Engineer: The target is sulfurtransferase complex subunit TusB, from the TACK group: MTSSCLYLISSKNEYGVKVALESDVNDKAICLIQDAVYLACKGPASKYIDDAIKRNIQIYVIEKDIVRRGLEKLINPSIKIINYSELIDLIFKYERVLNL

The starting antibody Fv, numbered sequentially along each chain, is: VH: QVQLTESGPGLVAPSQSLSITCTVSGFSLTDDSVHWVRQPPGKGLEWLVVIYSSGIKYYNSALKSRLSISKDNSKSQVFLKMNSLQTDDTAMYYCARGLIFNYWGQGTTLTVSS VL: DIELTQSPATLSVTPGDSVSLSCRASQSLTDQLHWYQQKSHESPRLLIKYTKELESGIPSRFSGSGSGTDFTLSINSVETEDFGMYFCQQTFQNPLTFGGGTKLEIK

Folding the sequences together gives this model.
């Protein structure tokens, strides 16, 4: 059984977040990239992200993808902004990485 | 090698403004975030603010009304400004790099005294 | 804001003793808790990241444990260069916060 997993989510829809929430992996984190960075914004359309935050699942978002989409002022303050070098460090931290 | 070096005025009168500079080398401000942390004499560490590589900023809410941060990527400098200084702003001011602070500057002392 | 409570405030020991320093968080951090050492007149130095990962160049007598809200820094057989202040820090969410510190001093 996988003891830790990083979920890389690249789609704007919330399916990947739902999969991460429903997994039985205890040590898990979510990183939002590409169009998934829209899910990092405050608003009612991000209910699975809000649930992940309430469950203390660490959520990261890639800075360059935020900037390219003009979302700088909208990002949920509970989500940690990182660069690609820091994402590489996270990838090595987790036993398994899933692209969703 | 990664280095951060703080520089500032040392002594400032109450009610005036602080401006301190963090000069970095060994990495680019377009690649990493920089944080400011202060430590009053004989006391613990207080996080003040972060500026990310893109210019996104988050401030400690307790000090937000008095703080501003900016940077000049081409000069490899990060600037911290604090207004309305009081004696309890006396502290060592550090800049530090990244998600986890594996590199710190040596710090610069600010004394606020009349 | 996430509060970190370190205990004890001061720990007096003889070199060769083994010690544990506590950091307790006001909410779960998962493993996003880090430890720093600060000697007199120096900048903080990262010892442990992500609860238990030893930073490169740090002696193996240092170790970290815990999860969620309760974290421990352990020093097996304290050496004279280990005396100083120890701080925990969380990176789970902004604003980043530090514990109040534990002073490790010679008995």
């Amino acid at each position: 059984m996988t003891s830790s997993c990083l979920y890389l989510i690249s789609s704007k829809n919330e399916y990947g977040v739902k999969v991460a929430l429903e997994s039985d992996v205890n040590d898990k984190a979510i990183c939002l990239i590409q169009d998934a960075v829209y899910l990092a914004c405050k608003g009612p359309a991000s209910k699975y992200i809000d649930d992940a935050i309430k469950r203390n699942i660490q959520i990261y978002v890639i800075e360059k993808d935020i900037v390219r989409r003009g979302l700088e002022k909208l990002i949920n303050p509970s989500i940690k902004i990182i660069n690609y070098s820091e994402l590489i460090d996270l990838i090595f931290k987790y036993e398994r990485v899933l692209n969703l | 090698q990664v280095q951060l070096t703080e520089s500032g005025p040392g002594l400032v009168a109450p009610s005036q403004s602080l401006s301190i500079t963090c000069t970095v080398s060994g990495f680019s401000l377009t690649d990493d975030s920089v944080h400011w942390v202060r430590q009053p004499p004989g006391k613990g560490l207080e996080w003040l603010v972060v500026i990310y590589s893109s210019g996104i900023k988050y401030y400690n809410s307790a000090l937000k009304s008095r703080l501003s941060i900016s940077k000049d990527n081409s000069k490899s400098q990060v600037f911290l400004k604090m207004n309305s200084l009081q004696t309890d702003d006396t502290a060592m001011y550090y800049c530090a790099r990244g998600l986890i602070f594996n590199y710190w500057g040596q710090g610069t002392t600010l004394t606020v005294s009349s | 804001d996430i509060e970190l409570t370190q205990s004890p405030a001061t720990l007096s020991v003889t070199p060769g003793d083994s010690v544990s320093l506590s950091c307790r968080a006001s909410q779960s951090l998962t493993d996003q808790l880090h430890w720093y050492q600060q000697k007199s007149h120096e900048s903080p130095r990262l010892l442990i990241k992500y609860t238990k990962e030893l930073e490169s160049g740090i002696p193996s007598r240092f170790s970290g444990s815990g999860s969620g809200t309760d974290f421990t820094l352990s020093i097996n057989s304290v050496e004279t260069e280990d005396f100083g202040m120890y701080f925990c820090q969380q990176t789970f969410q902004n604003p980043l916060t530090f514990g109040g510190g534990t002073k490790l001093e010679i008995k």

Analyst: All structures and outcomes here come from comparing computed predictions, not from measurement.

Engineer: The first step makes heavy-chain D32Q, I56N and L99Y, plus light-chain S28A. What do the old residues touch?

Analyst: Heavy-chain Asp32 hydrogen-bonds to target Asn83, Ile56 rests against target Glu72 and Ile81, and Leu99 against target Lys80, Ile82 and Glu86. Light-chain Ser28 grazes target Asn56. The variant scores far below the starting design, which remains the parent. No reliable pose emerges, perhaps because two nonpolar contacts change together.

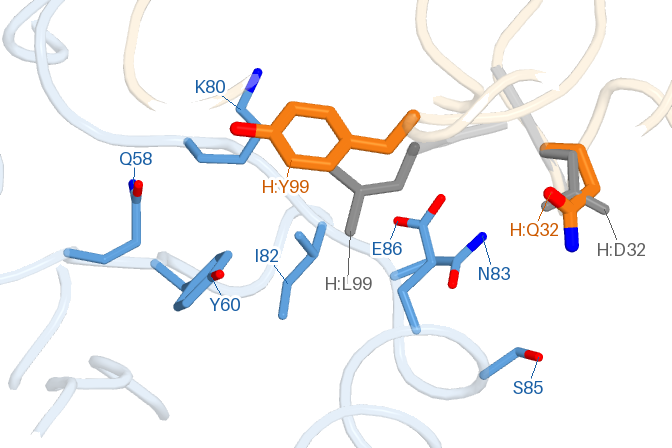
Heavy-chain L99Y and D32Q overlaid on the parent's pose near target Lys80, Asn83 and Glu86, with old side chains gray, new ones orange and target residues blue. Only one of the repeated predictions is pictured each time, with dashes for its possible hydrogen bonds; the text follows the consensus of the predictions, so the two can differ.

Engineer: What about heavy-chain S54R with light-chain F92G?

Analyst: Ser54 hydrogen-bonds to target Glu63 through backbone and side chain, while Phe92 lies against target Asn56. This pair scores below the parent and cannot be placed with confidence. Arginine may fit poorly where a small hydroxyl sits, and glycine offers no ring to pack.

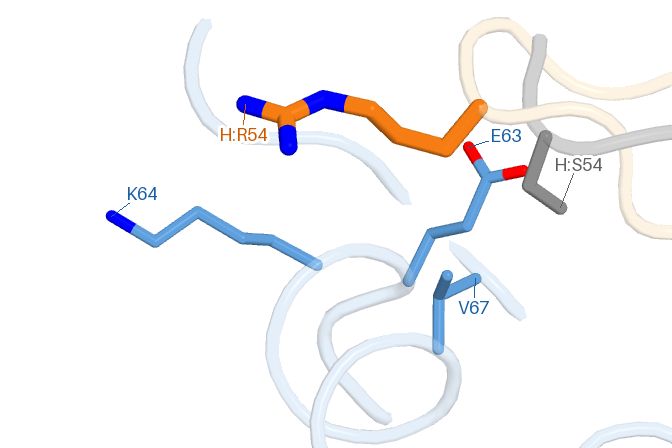
Heavy-chain S54R beside target Glu63, Lys64 and Val67.

Engineer: And light-chain S28G and E53K?

Analyst: Ser28 and Glu53 only brush target Asn56 and Lys93, respectively. The result scores above the parent and replaces it. Neither new residue makes a steady contact, but light-chain Lys49 gains a salt bridge to target Asp89, while heavy-chain Leu99 leaves target Ile82. Removing a nearby negative charge may free Lys49 for that bridge.

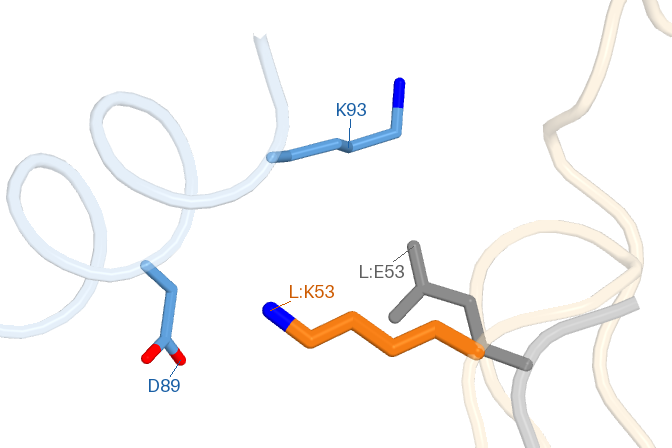
Light-chain E53K with target Asp89 and Lys93.

Engineer: Next come heavy-chain Y52W and L99I, with light-chain D31R and K49R.

Analyst: Tyr52 contacts target Ile81, and Leu99 target Glu86. Asp31 and Lys49 form salt bridges with target Lys93 and Asp89. The combination scores far below the parent, leaving its pose uncertain. Reversing the charge that faces Lys93 is one plausible cause.

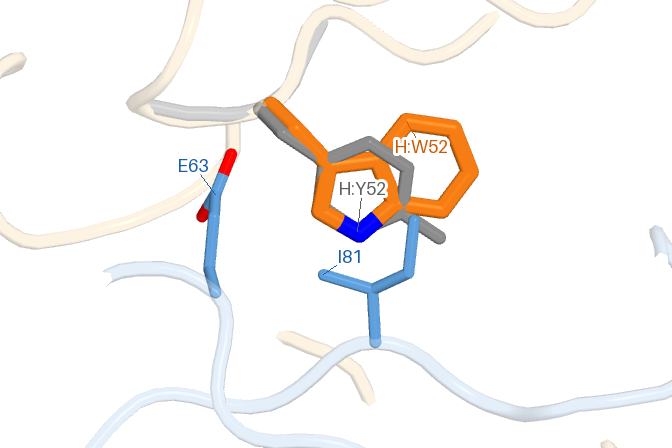
Heavy-chain Y52W overlaid on the parent's pose near target Glu63 and Ile81.

Engineer: How do light-chain Y50M and F92E fare?

Analyst: Tyr50 leans on target Lys93. Phe92 covers target Asn56 and Gln58, with a backbone hydrogen bond to target Lys80. Replacing both scores far below the parent. There is no dependable pose, but the rings may supply flat surfaces that flexible side chains cannot.

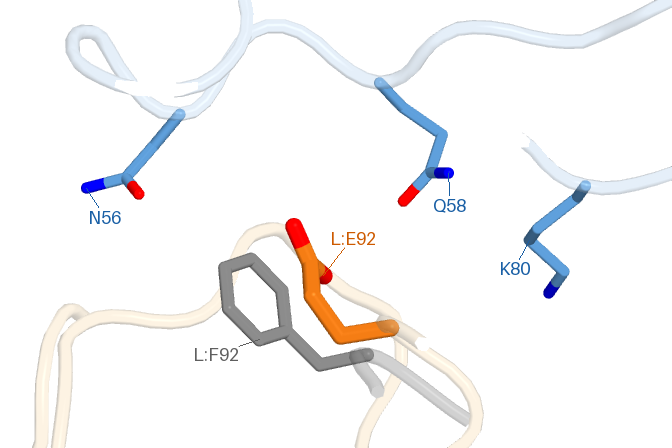
Light-chain F92E near target Asn56, Gln58 and Lys80.

Engineer: What happens with heavy-chain D32N, S53N and S54Y?

Analyst: Asp32 hydrogen-bonds to target Asn83, and both serines to target Glu63. This step scores below the parent. Asn53 now bonds to Asn83 and Tyr54 spreads over target Glu63, Lys64 and Val67, but Asn32 hardly reaches the target. The pose shifts and light-chain Lys49 loses its bridge, suggesting that accommodating larger residues costs contacts elsewhere.

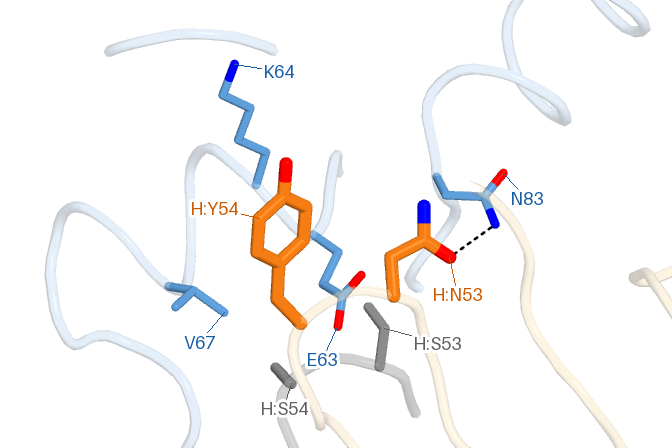
Heavy-chain S54Y and S53N with target Glu63, Lys64, Val67 and Asn83.

Engineer: Then heavy-chain Y52L and S53D, with light-chain D31T?

Analyst: Tyr52 meets target Ile81, Ser53 bonds to target Glu63, and Asp31 pairs with target Lys93. The variant scores far below the parent, with no trustworthy placement. Losing the salt bridge may contribute, though the three effects cannot be separated.

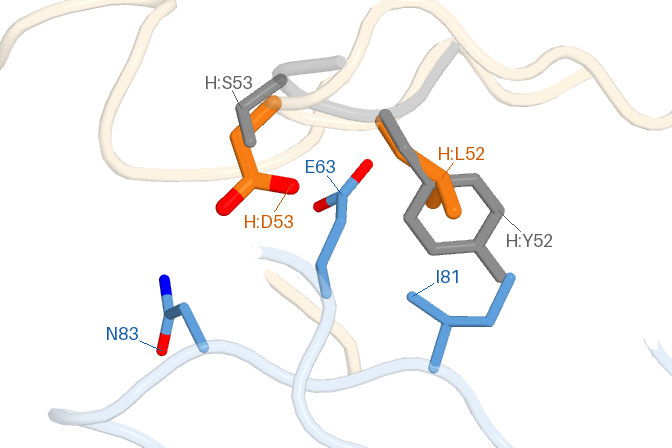
Heavy-chain S53D and Y52L overlaid on the parent's pose near target Glu63, Ile81 and Asn83.

Engineer: What of heavy-chain S53K and light-chain Q32T?

Analyst: Ser53 bonds to target Glu63, while Gln32 contacts target Gln58 and hydrogen-bonds to target Tyr60. Together the mutations score far below the parent, and the pose is unresolved. Lysine may be too long despite its complementary charge, or threonine too short.

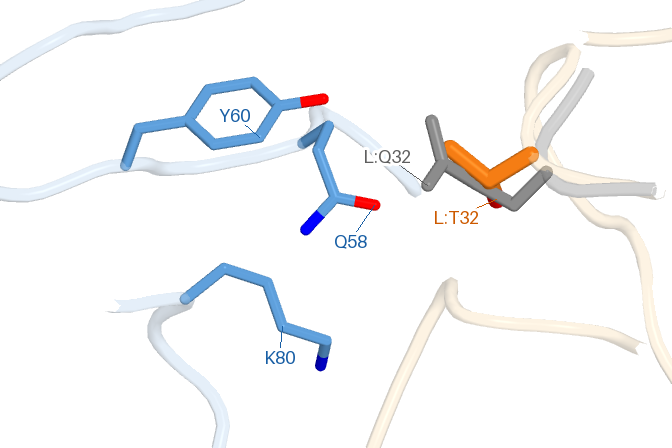
Light-chain Q32T beside target Gln58, Tyr60 and Lys80.

Engineer: And heavy-chain S54D with Y58I?

Analyst: Ser54 holds target Glu63, and Tyr58 rests on target Ile81. This scores far below the parent, without a convincing pose. Aspartate probably puts repulsion where serine donates a hydrogen bond, and losing the tyrosine ring may add to the cost.

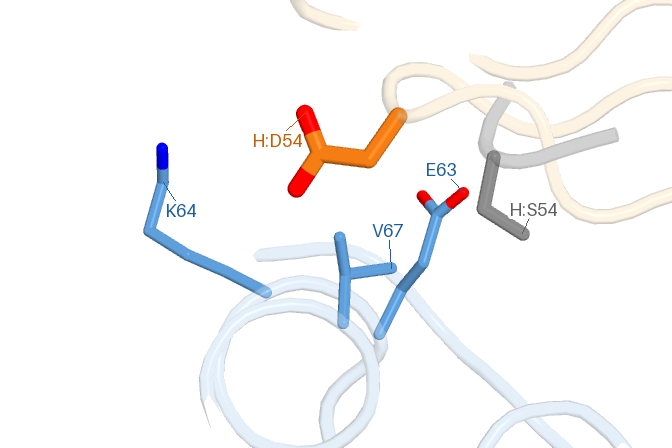
Heavy-chain S54D near target Glu63, Lys64 and Val67.

Engineer: The next step is light-chain T30N, K49N and Y50W.

Analyst: Thr30 skims target Asn56 and Gln58, Lys49 bridges to target Asp89, and Tyr50 lies against target Lys93. The design scores far below the parent. Its contacts are uncertain, but losing a charge while enlarging the neighboring ring could spoil the fit against that target helix.

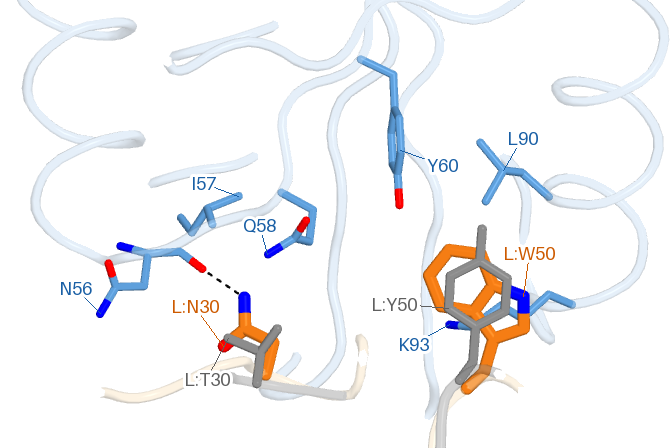
Light-chain Y50W and T30N with target Asn56, Gln58, Leu90 and Lys93.

Engineer: How about heavy-chain G98F and light-chain K53I?

Analyst: Gly98 just reaches target Glu86, and Lys53 has no stable partner. The pair scores about level with the parent, which stays. Phe98 packs against target Asn83 and Glu86, and Ile53 against target Lys93. Heavy-chain Leu99 swaps its packing from target Glu86 to Lys80, so gains and losses may cancel.

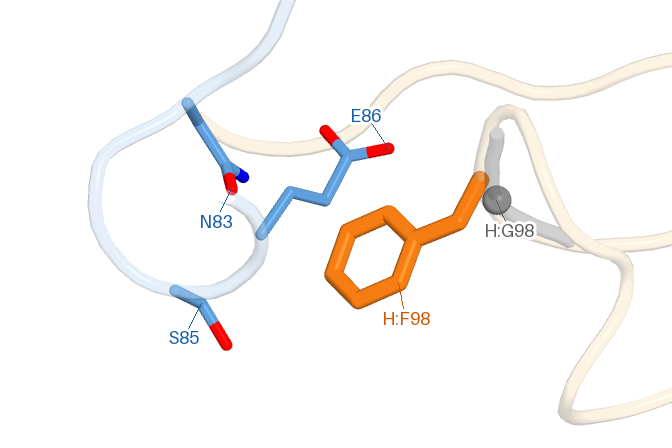
Heavy-chain G98F beside target Asn83, Ser85 and Glu86.

Engineer: What do heavy-chain Y52K and S53R do?

Analyst: They replace the ring against target Ile81 and the hydroxyl bonded to target Glu63. The outcome is a score far below the parent's, with no settled pose. Two long, adjacent positive side chains may crowd this site even with a glutamate nearby.

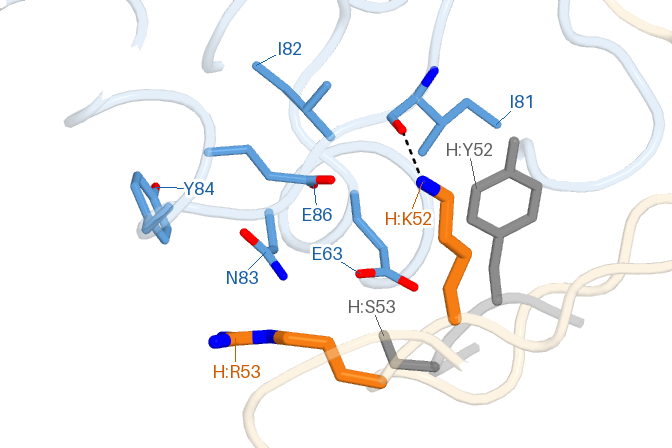
Heavy-chain Y52K and S53R near target Glu63, Ile81, Asn83 and Glu86.

Engineer: And heavy-chain S33R with light-chain T30S?

Analyst: Ser33 has no lasting contact, and Thr30 only grazes target Asn56 and Gln58. This variant scores above the parent and takes its place. Arg33 forms a salt bridge with target Glu86, while Ser30 stays marginal. Heavy-chain Leu99 gains packing against target Lys80 and Ile82, although some hydrogen bonds and the light-chain Lys49 bridge disappear. The new charge pair is the likeliest explanation, though it is not isolated.

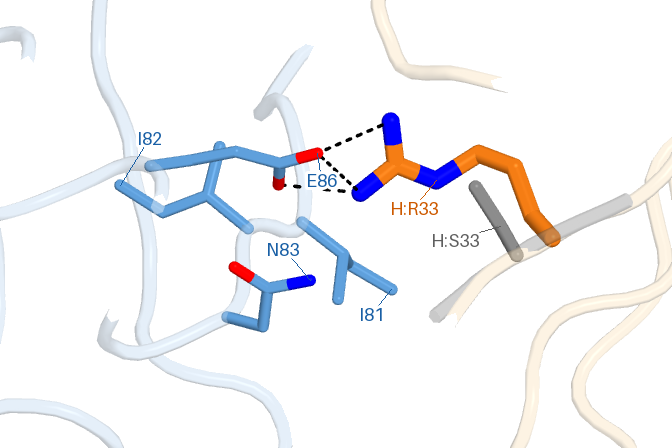
Heavy-chain S33R with target Ile81, Ile82, Asn83 and Glu86.

Engineer: What about heavy-chain Y52L, S53D and L99M?

Analyst: In this parent, Tyr52 contacts target Glu63 and Ile81, Ser53 bonds to Glu63, and Leu99 spans target Lys80, Ile82 and Glu86. The trio scores above the parent and is carried forward. Leu52 keeps both contacts, Asp53 hydrogen-bonds to target Asn83 despite sitting near Glu63, and Met99 packs only against Glu86. The Asn83 bond may help. Y52L and S53D also appear in the seventh step, so their effect seems to depend on context, such as having heavy-chain Arg33 or keeping light-chain Asp31.

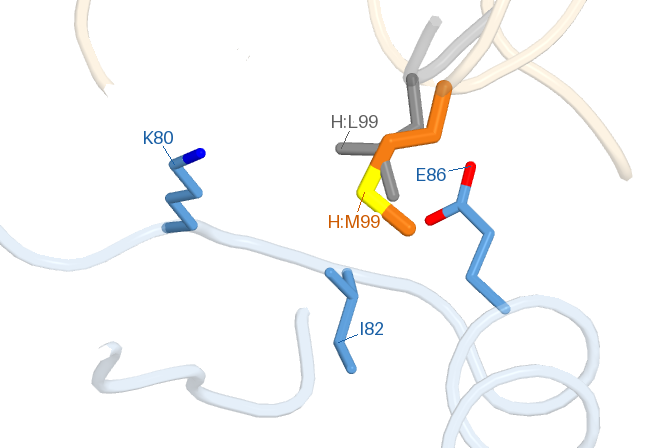
Heavy-chain L99M near target Lys80, Ile82 and Glu86.

Engineer: Then heavy-chain I100L and light-chain E55M?

Analyst: Neither old residue steadily touches the target. The variant scores about even with the parent and is not kept. Light-chain Phe92 gains a backbone hydrogen bond to target Gln58, but the new side chains find no partners, which probably explains the lack of change.

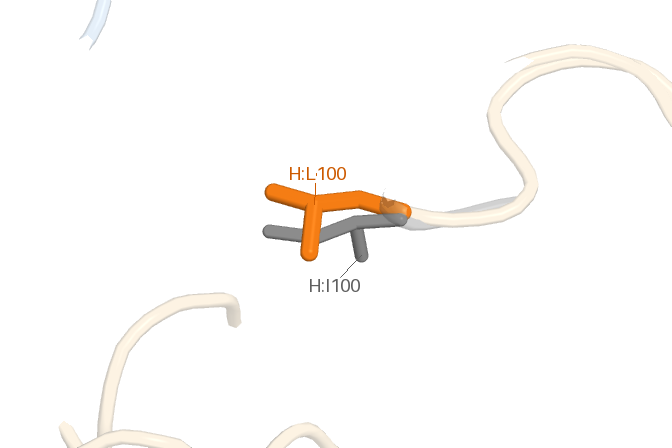
Heavy-chain I100L, with no target residue close enough to draw.

Engineer: How do light-chain Q32L, T51A, E55M and T91D fare?

Analyst: Gln32 contacts target Gln58 and Tyr60, and Thr91 bonds through its backbone to target Lys80. The other two lack steady contacts. Scoring above the parent, this becomes the new one. Leu32 keeps the Gln58 packing without the Tyr60 bond, Asp91 keeps the backbone bond, and Ala51 and Met55 remain unengaged. Light-chain Lys49 and Tyr50 now both bond to target Asp89, so the benefit may be indirect.

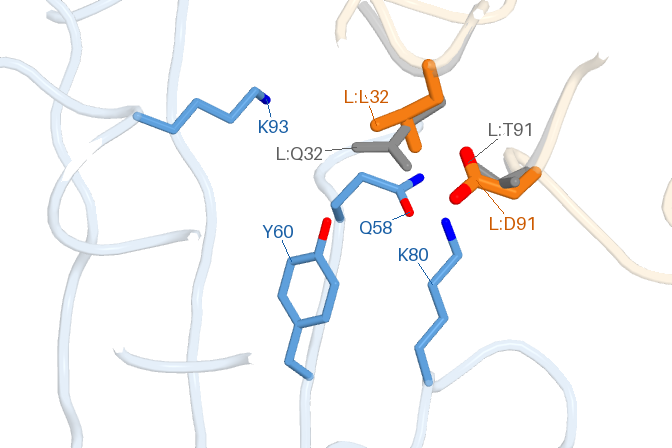
Light-chain Q32L and T91D with target Gln58, Tyr60, Lys80 and Lys93.

Engineer: And heavy-chain D53A and Y58N, with light-chain L32A and P95L?

Analyst: Asp53 bonds to target Asn83, Tyr58 brushes target Ile81, Leu32 rests on target Gln58, and Pro95 has no regular contact. The result scores roughly level with the parent, which is retained. The alanines scarcely reach the target, Asn58 and Leu95 find no partner, and the bonds to target Asp89 vanish. New packing on target Lys80 by heavy-chain Met99 and light-chain Asp91 may compensate.

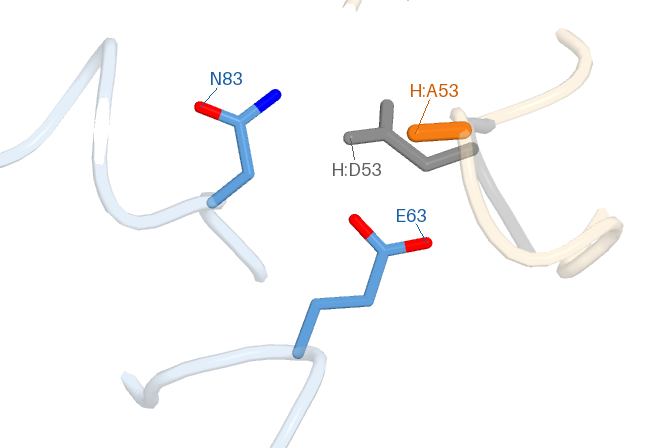
Heavy-chain D53A beside target Glu63 and Asn83.

Engineer: Which design is best overall?

Analyst: The one from the sixteenth step, which scores far above the start and has a confidently predicted interface. It carries heavy-chain S33R, Y52L, S53D and L99M, and light-chain S28G, T30S, Q32L, T51A, E53K, E55M and T91D. Its sequence is: VH: QVQLTESGPGLVAPSQSLSITCTVSGFSLTDDRVHWVRQPPGKGLEWLVVILDSGIKYYNSALKSRLSISKDNSKSQVFLKMNSLQTDDTAMYYCARGMIFNYWGQGTTLTVSS VL: DIELTQSPATLSVTPGDSVSLSCRASQGLSDLLHWYQQKSHESPRLLIKYAKKLMSGIPSRFSGSGSGTDFTLSINSVETEDFGMYFCQQDFQNPLTFGGGTKLEIK

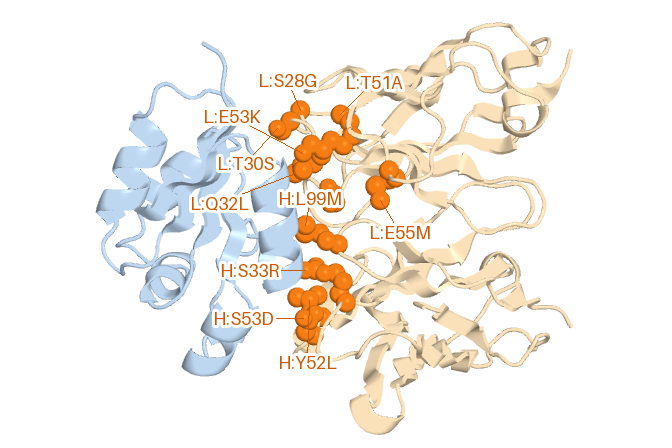
The whole final complex, with the target pale blue, the binder pale orange and side chains that differ from the start as orange spheres.

Engineer: So what does this target want from a binder?

Analyst: On the heavy chain, the predictions favor arginine at 33, pairing with target Glu86 and bonding to the backbone of target Ile81, and a small hydrogen-bond donor, serine, at 54 facing target Glu63. They also favor nonpolar side chains at 52 and 56 against target Ile81, and leucine or methionine at 99. Position 53 accepts short side chains, with aspartate reaching target Asn83.

On the light chain, they favor Asp31 and Tyr50 around target Lys93, Lys49 near target Asp89, and Phe92 over target Asn56 and Gln58. Leucine suits position 32, and the backbone at 91 holds target Lys80.

The predictions disfavor designs with bulky or charged residues at heavy-chain 54, long positive ones at heavy-chain 52 and 53, or replacements for light-chain Asp31, Lys49, Tyr50 and Phe92. Because every step combines mutations, each of these preferences remains an inference.